A proline in a surface loop marks one side of the site on this target, the bacterial ATP synthase epsilon chain. Nearby strands present aromatic and aliphatic side chains, with charged residues around them. All structures and effects on binding here are a prediction model's estimates, presumably sensible but never measured.

Target sequence: MKLQILTPKKVVLEEEIESITAPAKDGEITVLAHHTPLFTLLKEGIVKIKHDAKETFLSIGSGYLETDGKKVYLLVSSAYHQDEIDESELTKAHEEAKKKVKEAPTDKERHEAMATLRKSLIDIKLLQKVKKTKRSI

Starting binder: DLEEIAREFARLFRENMPSDEPMVDAKESVLESIGVVQRAEDNGDSPEDIEALRAELRRDVAEFRRLLQ

Structure prediction before any mutation:
Amino acid sequence: MKLQILTPKKVVLEEEIESITAPAKDGEITVLAHHTPLFTLLKEGIVKIKHDAKETFLSIGSGYLETDGKKVYLLVSSAYHQDEIDESELTKAHEEAKKKVKEAPTDKERHEAMATLRKSLIDIKLLQKVKKTKRSI
Amino acid sequence: DLEEIAREFARLFRENMPSDEPMVDAKESVLESIGVVQRAEDNGDSPEDIEALRAELRRDVAEFRRLLQ
């Protein structure tokens, strides 16, 4: 089953997979090869991909998933792959987001900064999953 | 119909890569507005407030479609 994960800026991931587990509107879903056609909205959260008995994790923003059973598309506001993790950069981004929320001069800017902060927490959760997986080896 | 609009947006999103900066901004606005409507529905916001957010989503989709012309 071919997966593509897209953001407005780029194709983040394109590969063959066995399954994908994603945070859908009504709860977590797992899509396997030959799944019946599906279109669903996605919440921000953690995505798990399985291929060759390996698990790969990404953090995503809001979006949707579409599949016809042969291809799966995730169209999301943001995606951060576990291999792109830089703990120092994630920590800096999180602290900067906290500062922007605290210092926001208007409600509009505060709401935007809170969205950035919320996404940074999901990215940190991804980092924690990657560290936990490596410890279990 | 929101689902039909979302399916068409998904197809046009995929078919129009790579994006220039105005198209990136338009795609981001649509995805953000989808998230806002979803959170308002999950929170049980009033039907009037949810409809205002859906109207904003329709405007974001219209701007995205305009850039494809």
């Amino acid at each position: 089953m071919k997966l593509q994960i897209l953001t407005p800026k780029k194709v983040v991931l394109e590969e063959e997979i066995e399954s994908i587990t994603a945070p859908a509107k009504d709860g977590e879903i797992t899509v396997l090869a030959h799944h019946t056609p599906l279109f669903t909205l996605l919440k921000e959260g953690i995505v798990k991909i399985k291929h060759d008995a390996k698990e790969t994790f990404l953090s995503i923003g809001s979006g949707y998933l579409e599949t016809d059973g042969k291809k799966v598309y995730l169209l999301v506001s943001s995606a951060y792959h576990q291999d792109e993790i830089d703990e120092s950069e994630l920590t800096k981004a999180h602290e900067e987001a906290k500062k922007k929320v605290k210092e926001a001069p208007t409600d509009k800017e505060r709401h935007e900064a809170m969205a950035t902060l919320r996404k940074s927490l999901i990215d940190i959760k991804l980092l924690q999953k990657v560290k936990k997986t490596k410890r279990s080896i | 119909d929101l689902e039909e609009i979302a399916r068409e947006f998904a197809r046009l999103f995929r078919e129009n890569m790579p994006s220039d900066e105005p198209m990136v901004d338009a795609k981001e606005s649509v995805l953000e507005s989808i998230g806002v409507v979803q959170r308002a529905e999950d929170n049980g916001d009033s039907p009037e407030d949810i409809e205002a957010l859906r109207a904003e989503l329709r405007r974001d989709v219209a701007e995205f479609r305009r850039l494809l012309q």

The binder meets the target mainly through two helices. On the first, Ala6 and Arg7 rest against target Phe39, Phe9 and Ala10 meet target Tyr64, Phe13 lies across target Leu6, Thr7, Pro8 and Leu75, and Arg14 forms a salt bridge with target Glu66. On the second, Val24, Lys27, Glu28 and Leu31 surround target Pro8. Farther along, binder Gln38 touches target Leu41, and binder Asp42 pairs with target Lys43. This design is the initial running best.

The first mutant, R7L/I34F, ranks about level with the start. Binder Leu7 leans on target Phe39 as the arginine does, and binder Phe34 takes over the isoleucine's contact with target Tyr64. Neither substitution finds a new partner, and neither is kept.

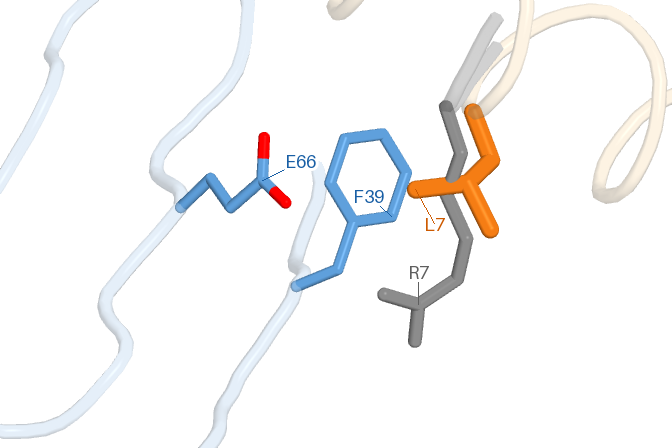
R7L near target Phe39 and Glu66, with the old side chain in gray, the new one in orange and target residues in blue. Each close-up shows one of several predicted models, with close polar atoms joined by dashes; only those that persist from model to model count as bonds in the text.

With E41D/D42N, predicted affinity is essentially unchanged. Binder position 41 has no stable contact either way. Neutral Asn42 gives up the salt bridge to target Lys43 and only grazes target Lys25, while binder Arg39 picks up a bridge to target Glu44. One ion pair may offset the other. The start remains the running best.

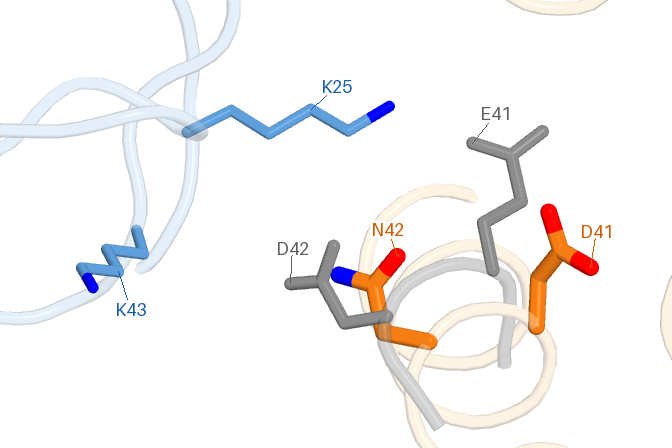
D42N and E41D beside target Lys25 and Lys43.

E28D/E41Q makes no appreciable difference to the ranking and is set aside. The shorter acid at binder position 28 still lies against target Pro8, and binder Gln41, like the glutamate, has no lasting partner.

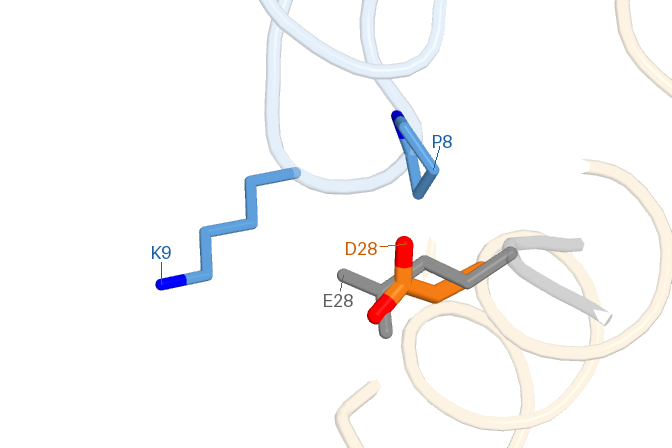
E28D with target Pro8 and Lys9.

The calculation is indifferent to F13L/V24L. Binder Leu13 touches target Tyr64 in place of the Leu6, Thr7, Pro8 and Leu75 patch, and binder Leu24 keeps target Lys9 but leaves Pro8. Binder Phe9 and Arg14 also lose packing. In return, binder Glu28 pairs with target Lys9, binder Leu31 reaches target Leu75, and binder Gln38 hydrogen-bonds to the backbone of target Leu42. These changes appear to cancel, and the start stands.

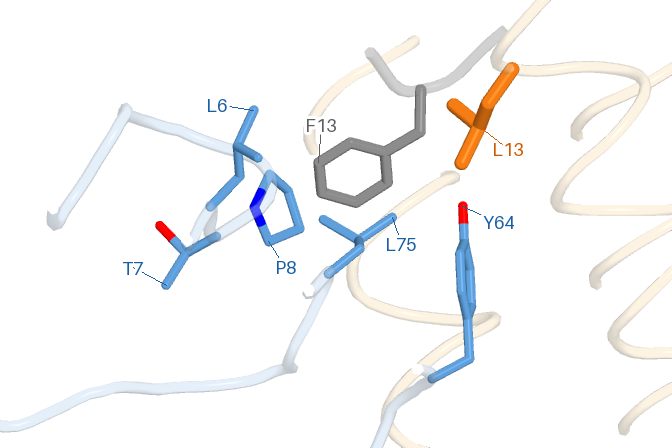
F13L among target Leu6, Thr7, Pro8, Tyr64 and Leu75.

R7K/R14L is expected neither to help nor to hurt. Binder Lys7 stays on target Phe39. Binder Leu14 cannot pair with target Glu66, but retains target Tyr73 and Leu75 and adds Leu6. Elsewhere, binder Arg39 engages target Glu44, Ser62 and Ala115, while binder Phe13 and Met17 shed some packing. The new contacts plausibly compensate for the lost bridge, and the mutant is not retained.

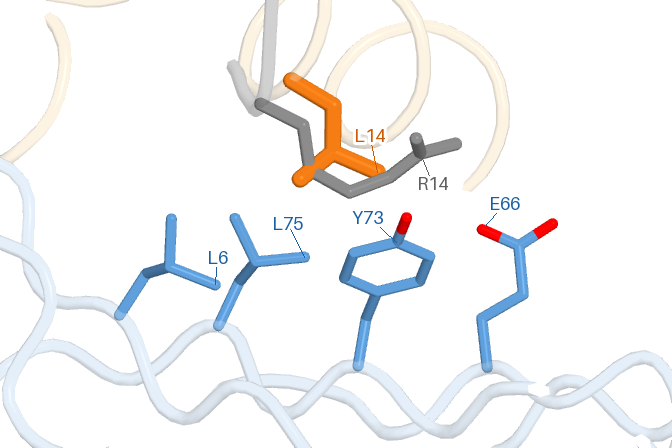
R14L with target Leu6, Glu66, Tyr73 and Leu75.

V24I ties with the running best and does not replace it. Isoleucine at binder position 24 meets the same target residues as valine, Pro8 and Lys9, so the extra carbon seems to add little.

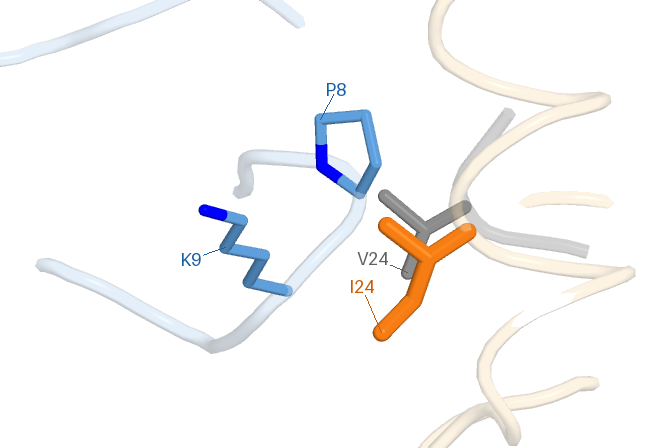
V24I beside target Pro8 and Lys9.

For R7L/I34M, the ranking holds steady. Binder Leu7 sits on target Phe39 and binder Met34 on target Tyr64, the original partners. Salt bridges appear from binder Arg39 to target Glu44 and from binder Glu56 to target Lys108, but exposed ion pairs compete with water and often contribute little. The start is still the running best.

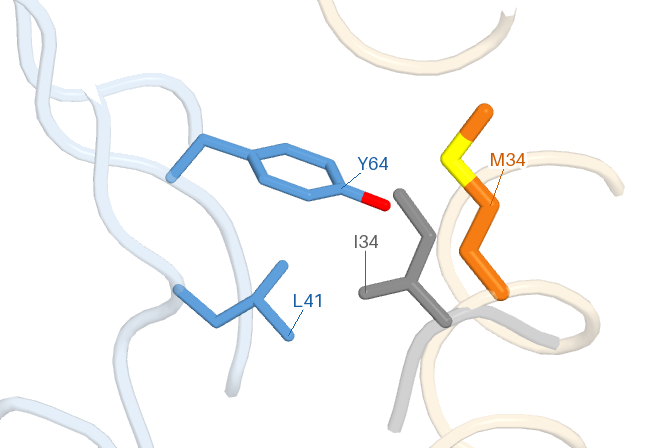
I34M near target Leu41 and Tyr64.

V36A/Q38M brings a predicted gain. Binder position 36 makes no steady contact before or after. Where binder Gln38 touches only target Leu41, Met38 also lies against target Lys25 and Lys43. A flexible, nonpolar methionine can fit along both a leucine and the hydrocarbon stems of lysines, which makes it the likelier cause, although the substitutions are not tested apart. Both enter the running best.

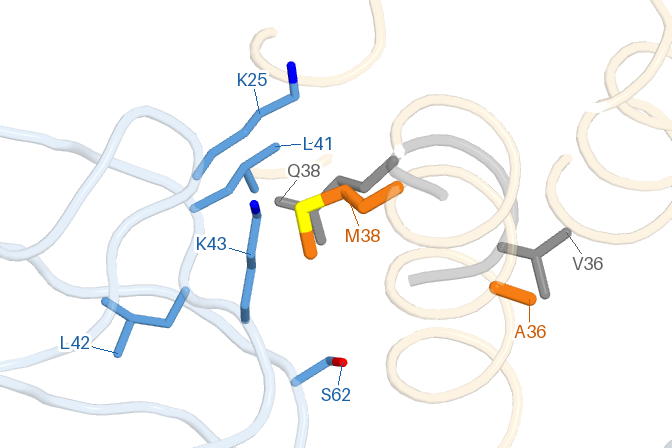
Q38M and V36A with target Lys25, Leu41, Leu42, Lys43 and Ser62.

On this background, S19A leaves predicted affinity about where it is. Ser19, in a binder loop, only brushes target Pro8. Alanine loses that touch, while binder Met17 settles against target Leu6. The hydroxyl looks dispensable, but with nothing gained the serine stays.

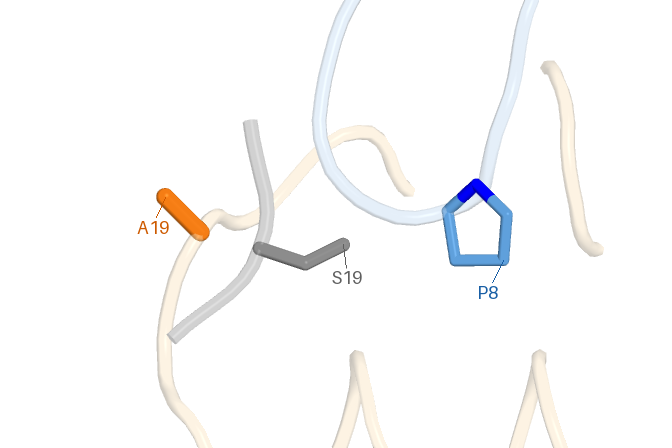
S19A near target Pro8.

V30A/L31Y ranks lower and is dropped. Binder position 30 has no stable target contact in either form. Binder Tyr31 keeps the leucine's partners, target Pro8, Val76 and Ser77, adds Gly63 and Leu75, and hydrogen-bonds to the Leu75 backbone. Binder Arg14 also gains a hydrogen bond to target Tyr64. These added contacts do not explain the loss. The ring may crowd the site, or Ala30 may weaken the binder's own packing.

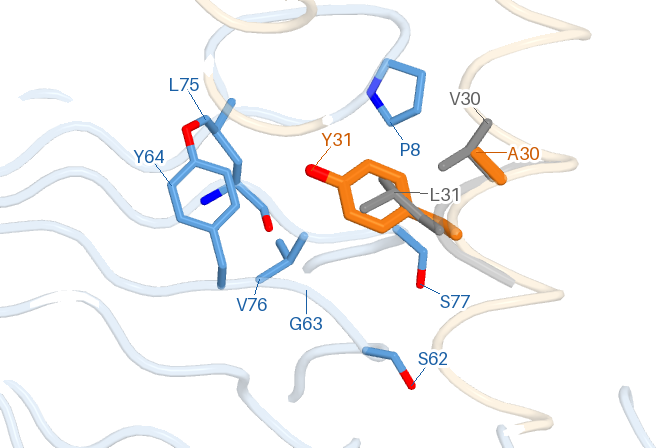
L31Y and V30A with target Pro8, Gly63, Tyr64, Leu75, Val76 and Ser77.

R7N/L31E produces a large predicted loss. In the running best, binder Arg7 touches target Phe39 and binder Leu31 nestles among target Pro8, Val76 and Ser77. The mutant cannot be placed reliably on the target, so its contacts are unknown. The cost of burying a carboxylate in a largely nonpolar spot is a reasonable suspect, though Asn7 may contribute. Both substitutions are discarded.

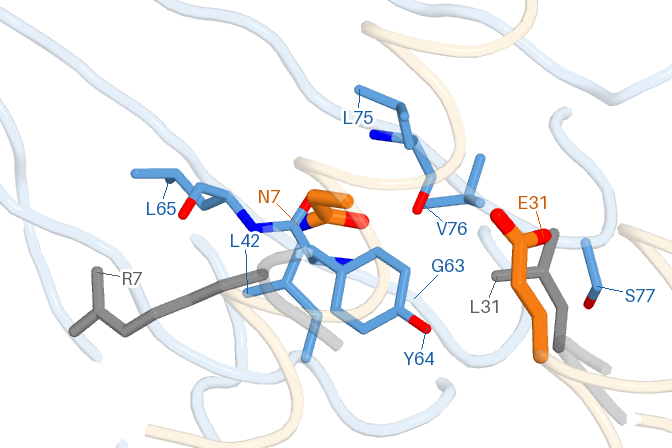
L31E and R7N laid onto the earlier design's pose, with target Leu42, Gly63, Tyr64, Leu65, Leu75, Val76 and Ser77.

E41R is neutral in the calculation. Binder Glu41 just skims target Lys25, and arginine finds no steady partner. Tolerance of a charge reversal suggests that this position lies outside the working interface. The running best keeps its glutamate.

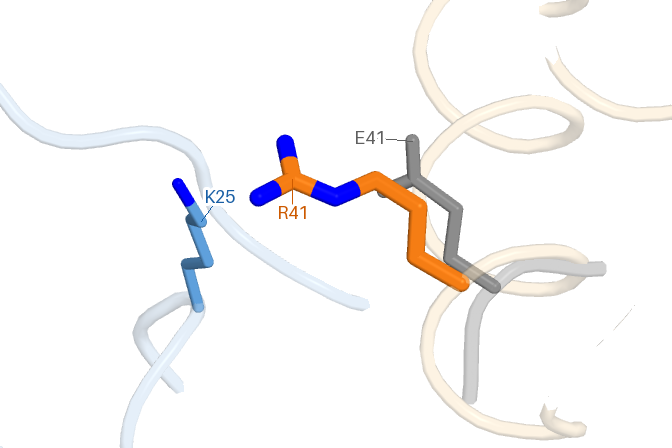
E41R near target Lys25.

E3G/F13Y ranks alongside the running best and is not adopted. Binder position 3 remains in marginal contact with target Phe39. Binder Tyr13 holds target Leu75 but loses Leu6, Thr7 and Pro8, while binder Glu32 gains a salt bridge to target Arg118. As with leucine at position 13, other changes may make up for the lost packing.

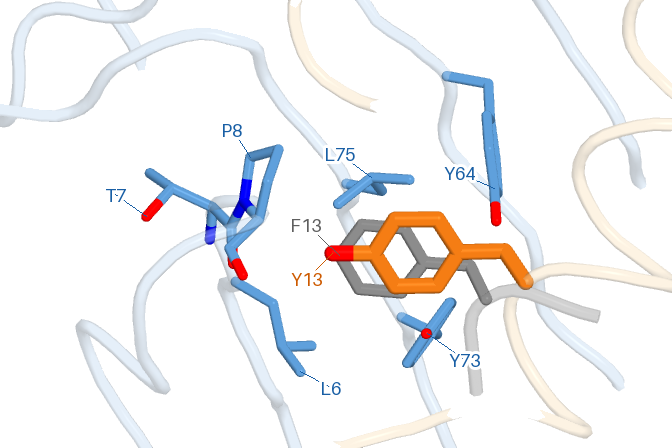
F13Y among target Leu6, Thr7, Pro8, Tyr64, Tyr73 and Leu75.

V24F yields no clear predicted gain or loss. The ring contacts target Pro8 and Lys9 as valine does, while binder Glu28 slips off Pro8. Binder position 24 seems to accept nonpolar side chains of several sizes without rewarding bulk, and valine stays.

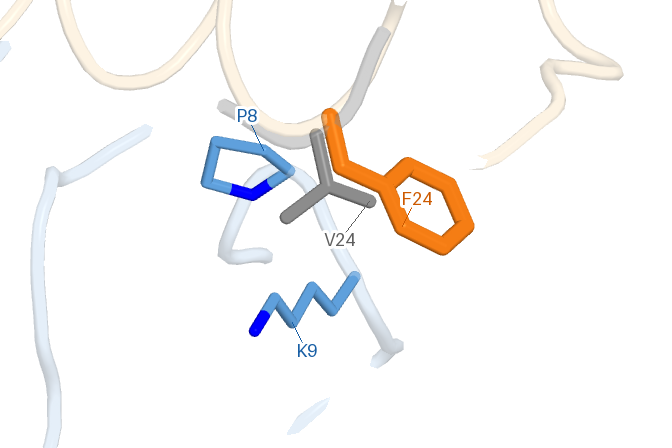
V24F against target Pro8 and Lys9.

With E28I, predicted affinity is higher. Binder Glu28 touches target Pro8, whereas Ile28 reaches both Pro8 and Lys9. Binder Ile34 also gains target Leu41, and binder Phe13 loses target Leu6. A proline ring offers a carboxylate no hydrogen bond, so a branched hydrocarbon is probably a better match than either glutamate or the aspartate tried earlier. E28I joins V36A/Q38M in the running best.

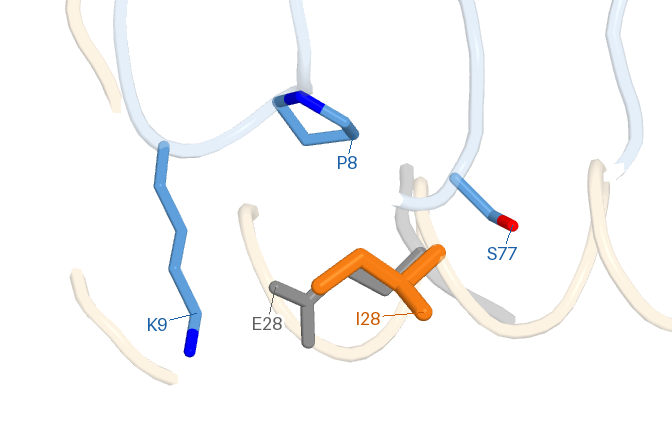
E28I with target Pro8, Lys9 and Ser77.

E32D is disfavored by the calculation. Binder Glu32 hardly reaches target Ser77, while Asp32 forms a hydrogen bond to it, so the contacts alone do not account for the result. Aspartate suits a helix less well than glutamate, which may outweigh the new bond. Glu32 is retained.

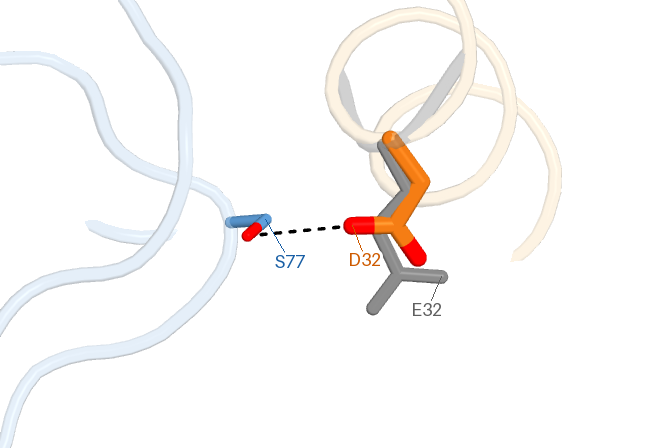
E32D beside target Ser77.

E3L/S19R is expected to hurt. Binder Leu3 rests on target Phe39, where the glutamate only grazes Phe39 and Leu41, and binder position 19 has no steady contact as serine or arginine. Binder Glu41 gains a bridge to target Lys25, but binder Phe13 comes off target Pro8. That loss may matter, yet earlier mutants lose the same contact without penalty, so the cause is unclear. The running best is unchanged.

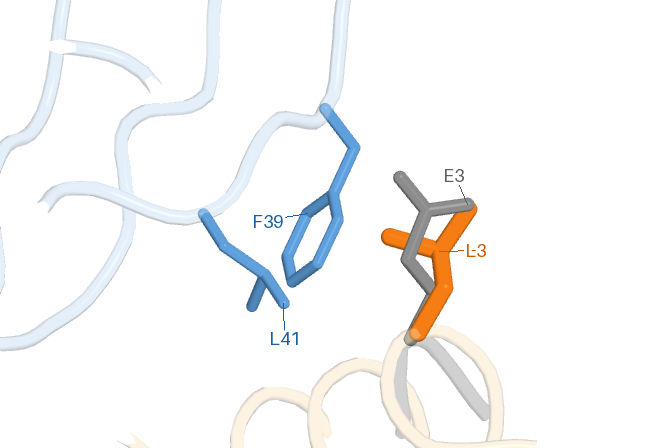
E3L near target Phe39 and Leu41.

K27A/D42E ranks higher. Binder Ala27 still touches target Pro8, and binder Glu42 preserves the salt bridge with target Lys43. Binder Leu31 adds target Tyr64, while binder Phe9 leaves target Leu75. Alanine removes a charge beside the proline, glutamate gives the ion pair more reach, and both suit a helix. Any of these could contribute, and the pair is carried forward together.

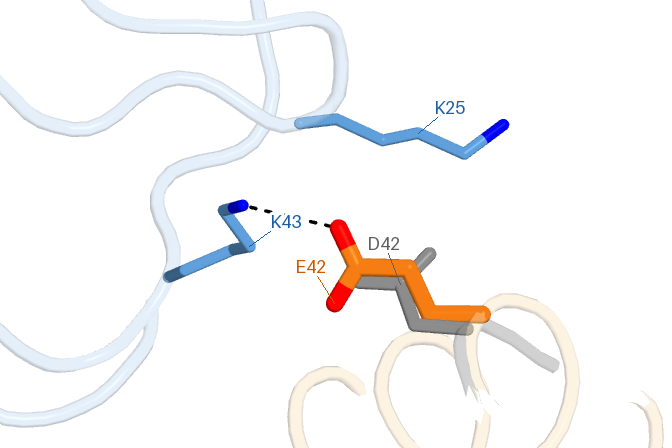
D42E with target Lys25 and Lys43.

Predicted affinity is lower for I28E/E32D. Binder Glu28 touches target Pro8 as the isoleucine does, binder Asp32 keeps a faint contact with target Ser77 but not Ser62, and the binder shifts on the target. The direction agrees with the single substitutions at both positions, though their shares here cannot be separated. The mutant is dropped.

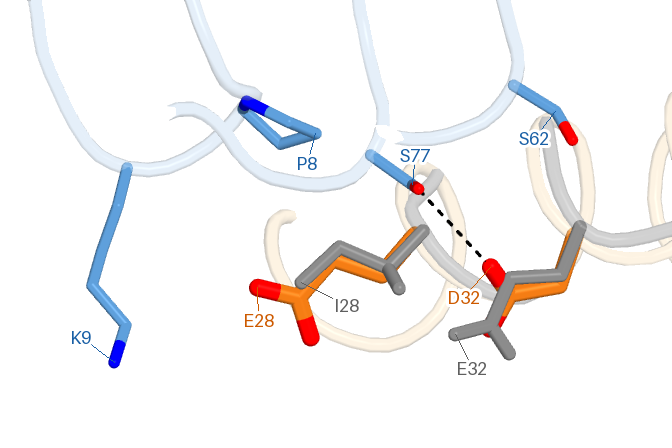
I28E and E32D with target Pro8, Lys9, Ser62 and Ser77.

The best design overall carries K27A/E28I/V36A/Q38M/D42E. It ranks far above the start, and its interface is predicted with confidence.

Final binder: DLEEIAREFARLFRENMPSDEPMVDAAISVLESIGAVMRAEENGDSPEDIEALRAELRRDVAEFRRLLQ

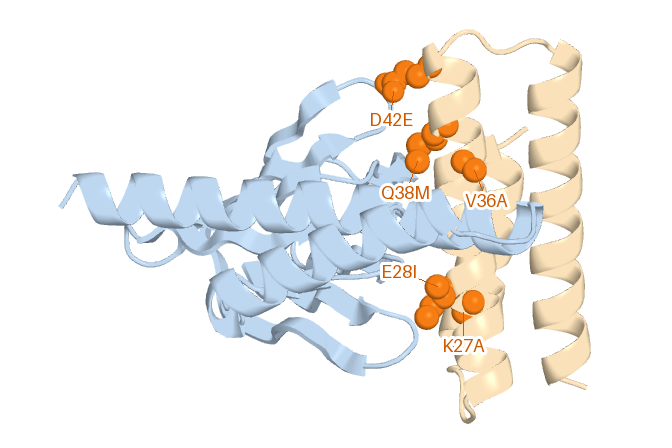
The final complex, with the target in pale blue, the binder in pale orange and side chains that differ from the start as orange spheres.

The predictions favor a nonpolar helical face around target Pro8, formed by binder Val24, Ala27, Ile28 and Leu31. The cleanest evidence is at position 28, where isoleucine alone improves on glutamate. Position 24 takes valine, isoleucine or phenylalanine about equally. Leucine is the best-supported choice at position 31, where it also meets target Tyr64, Leu75, Val76 and Ser77. Farther along, the favored designs lay Met38 against target Lys25, Leu41 and Lys43 and pair Glu42 with target Lys43, although each arrives with a second substitution.

The binder's first helix covers target Phe39 and Tyr64 with the help of small Ala6 and Ala10, sets Phe13 on target Pro8 and Leu75, and pairs Arg14 with target Glu66. Binder positions 13, 14, 34 and 41 accept the alternatives tried without predicted benefit.

The calculation argues against aspartate at binder position 32, a return to glutamate at 28, and the E3L/S19R combination. Paired substitutions also warn against tyrosine and especially glutamate at 31. Added hydrogen bonds and salt bridges do not reliably raise predicted affinity on this target, which appears to prefer well-fitted aliphatic side chains on a stable helix, with charge pairing at the edges.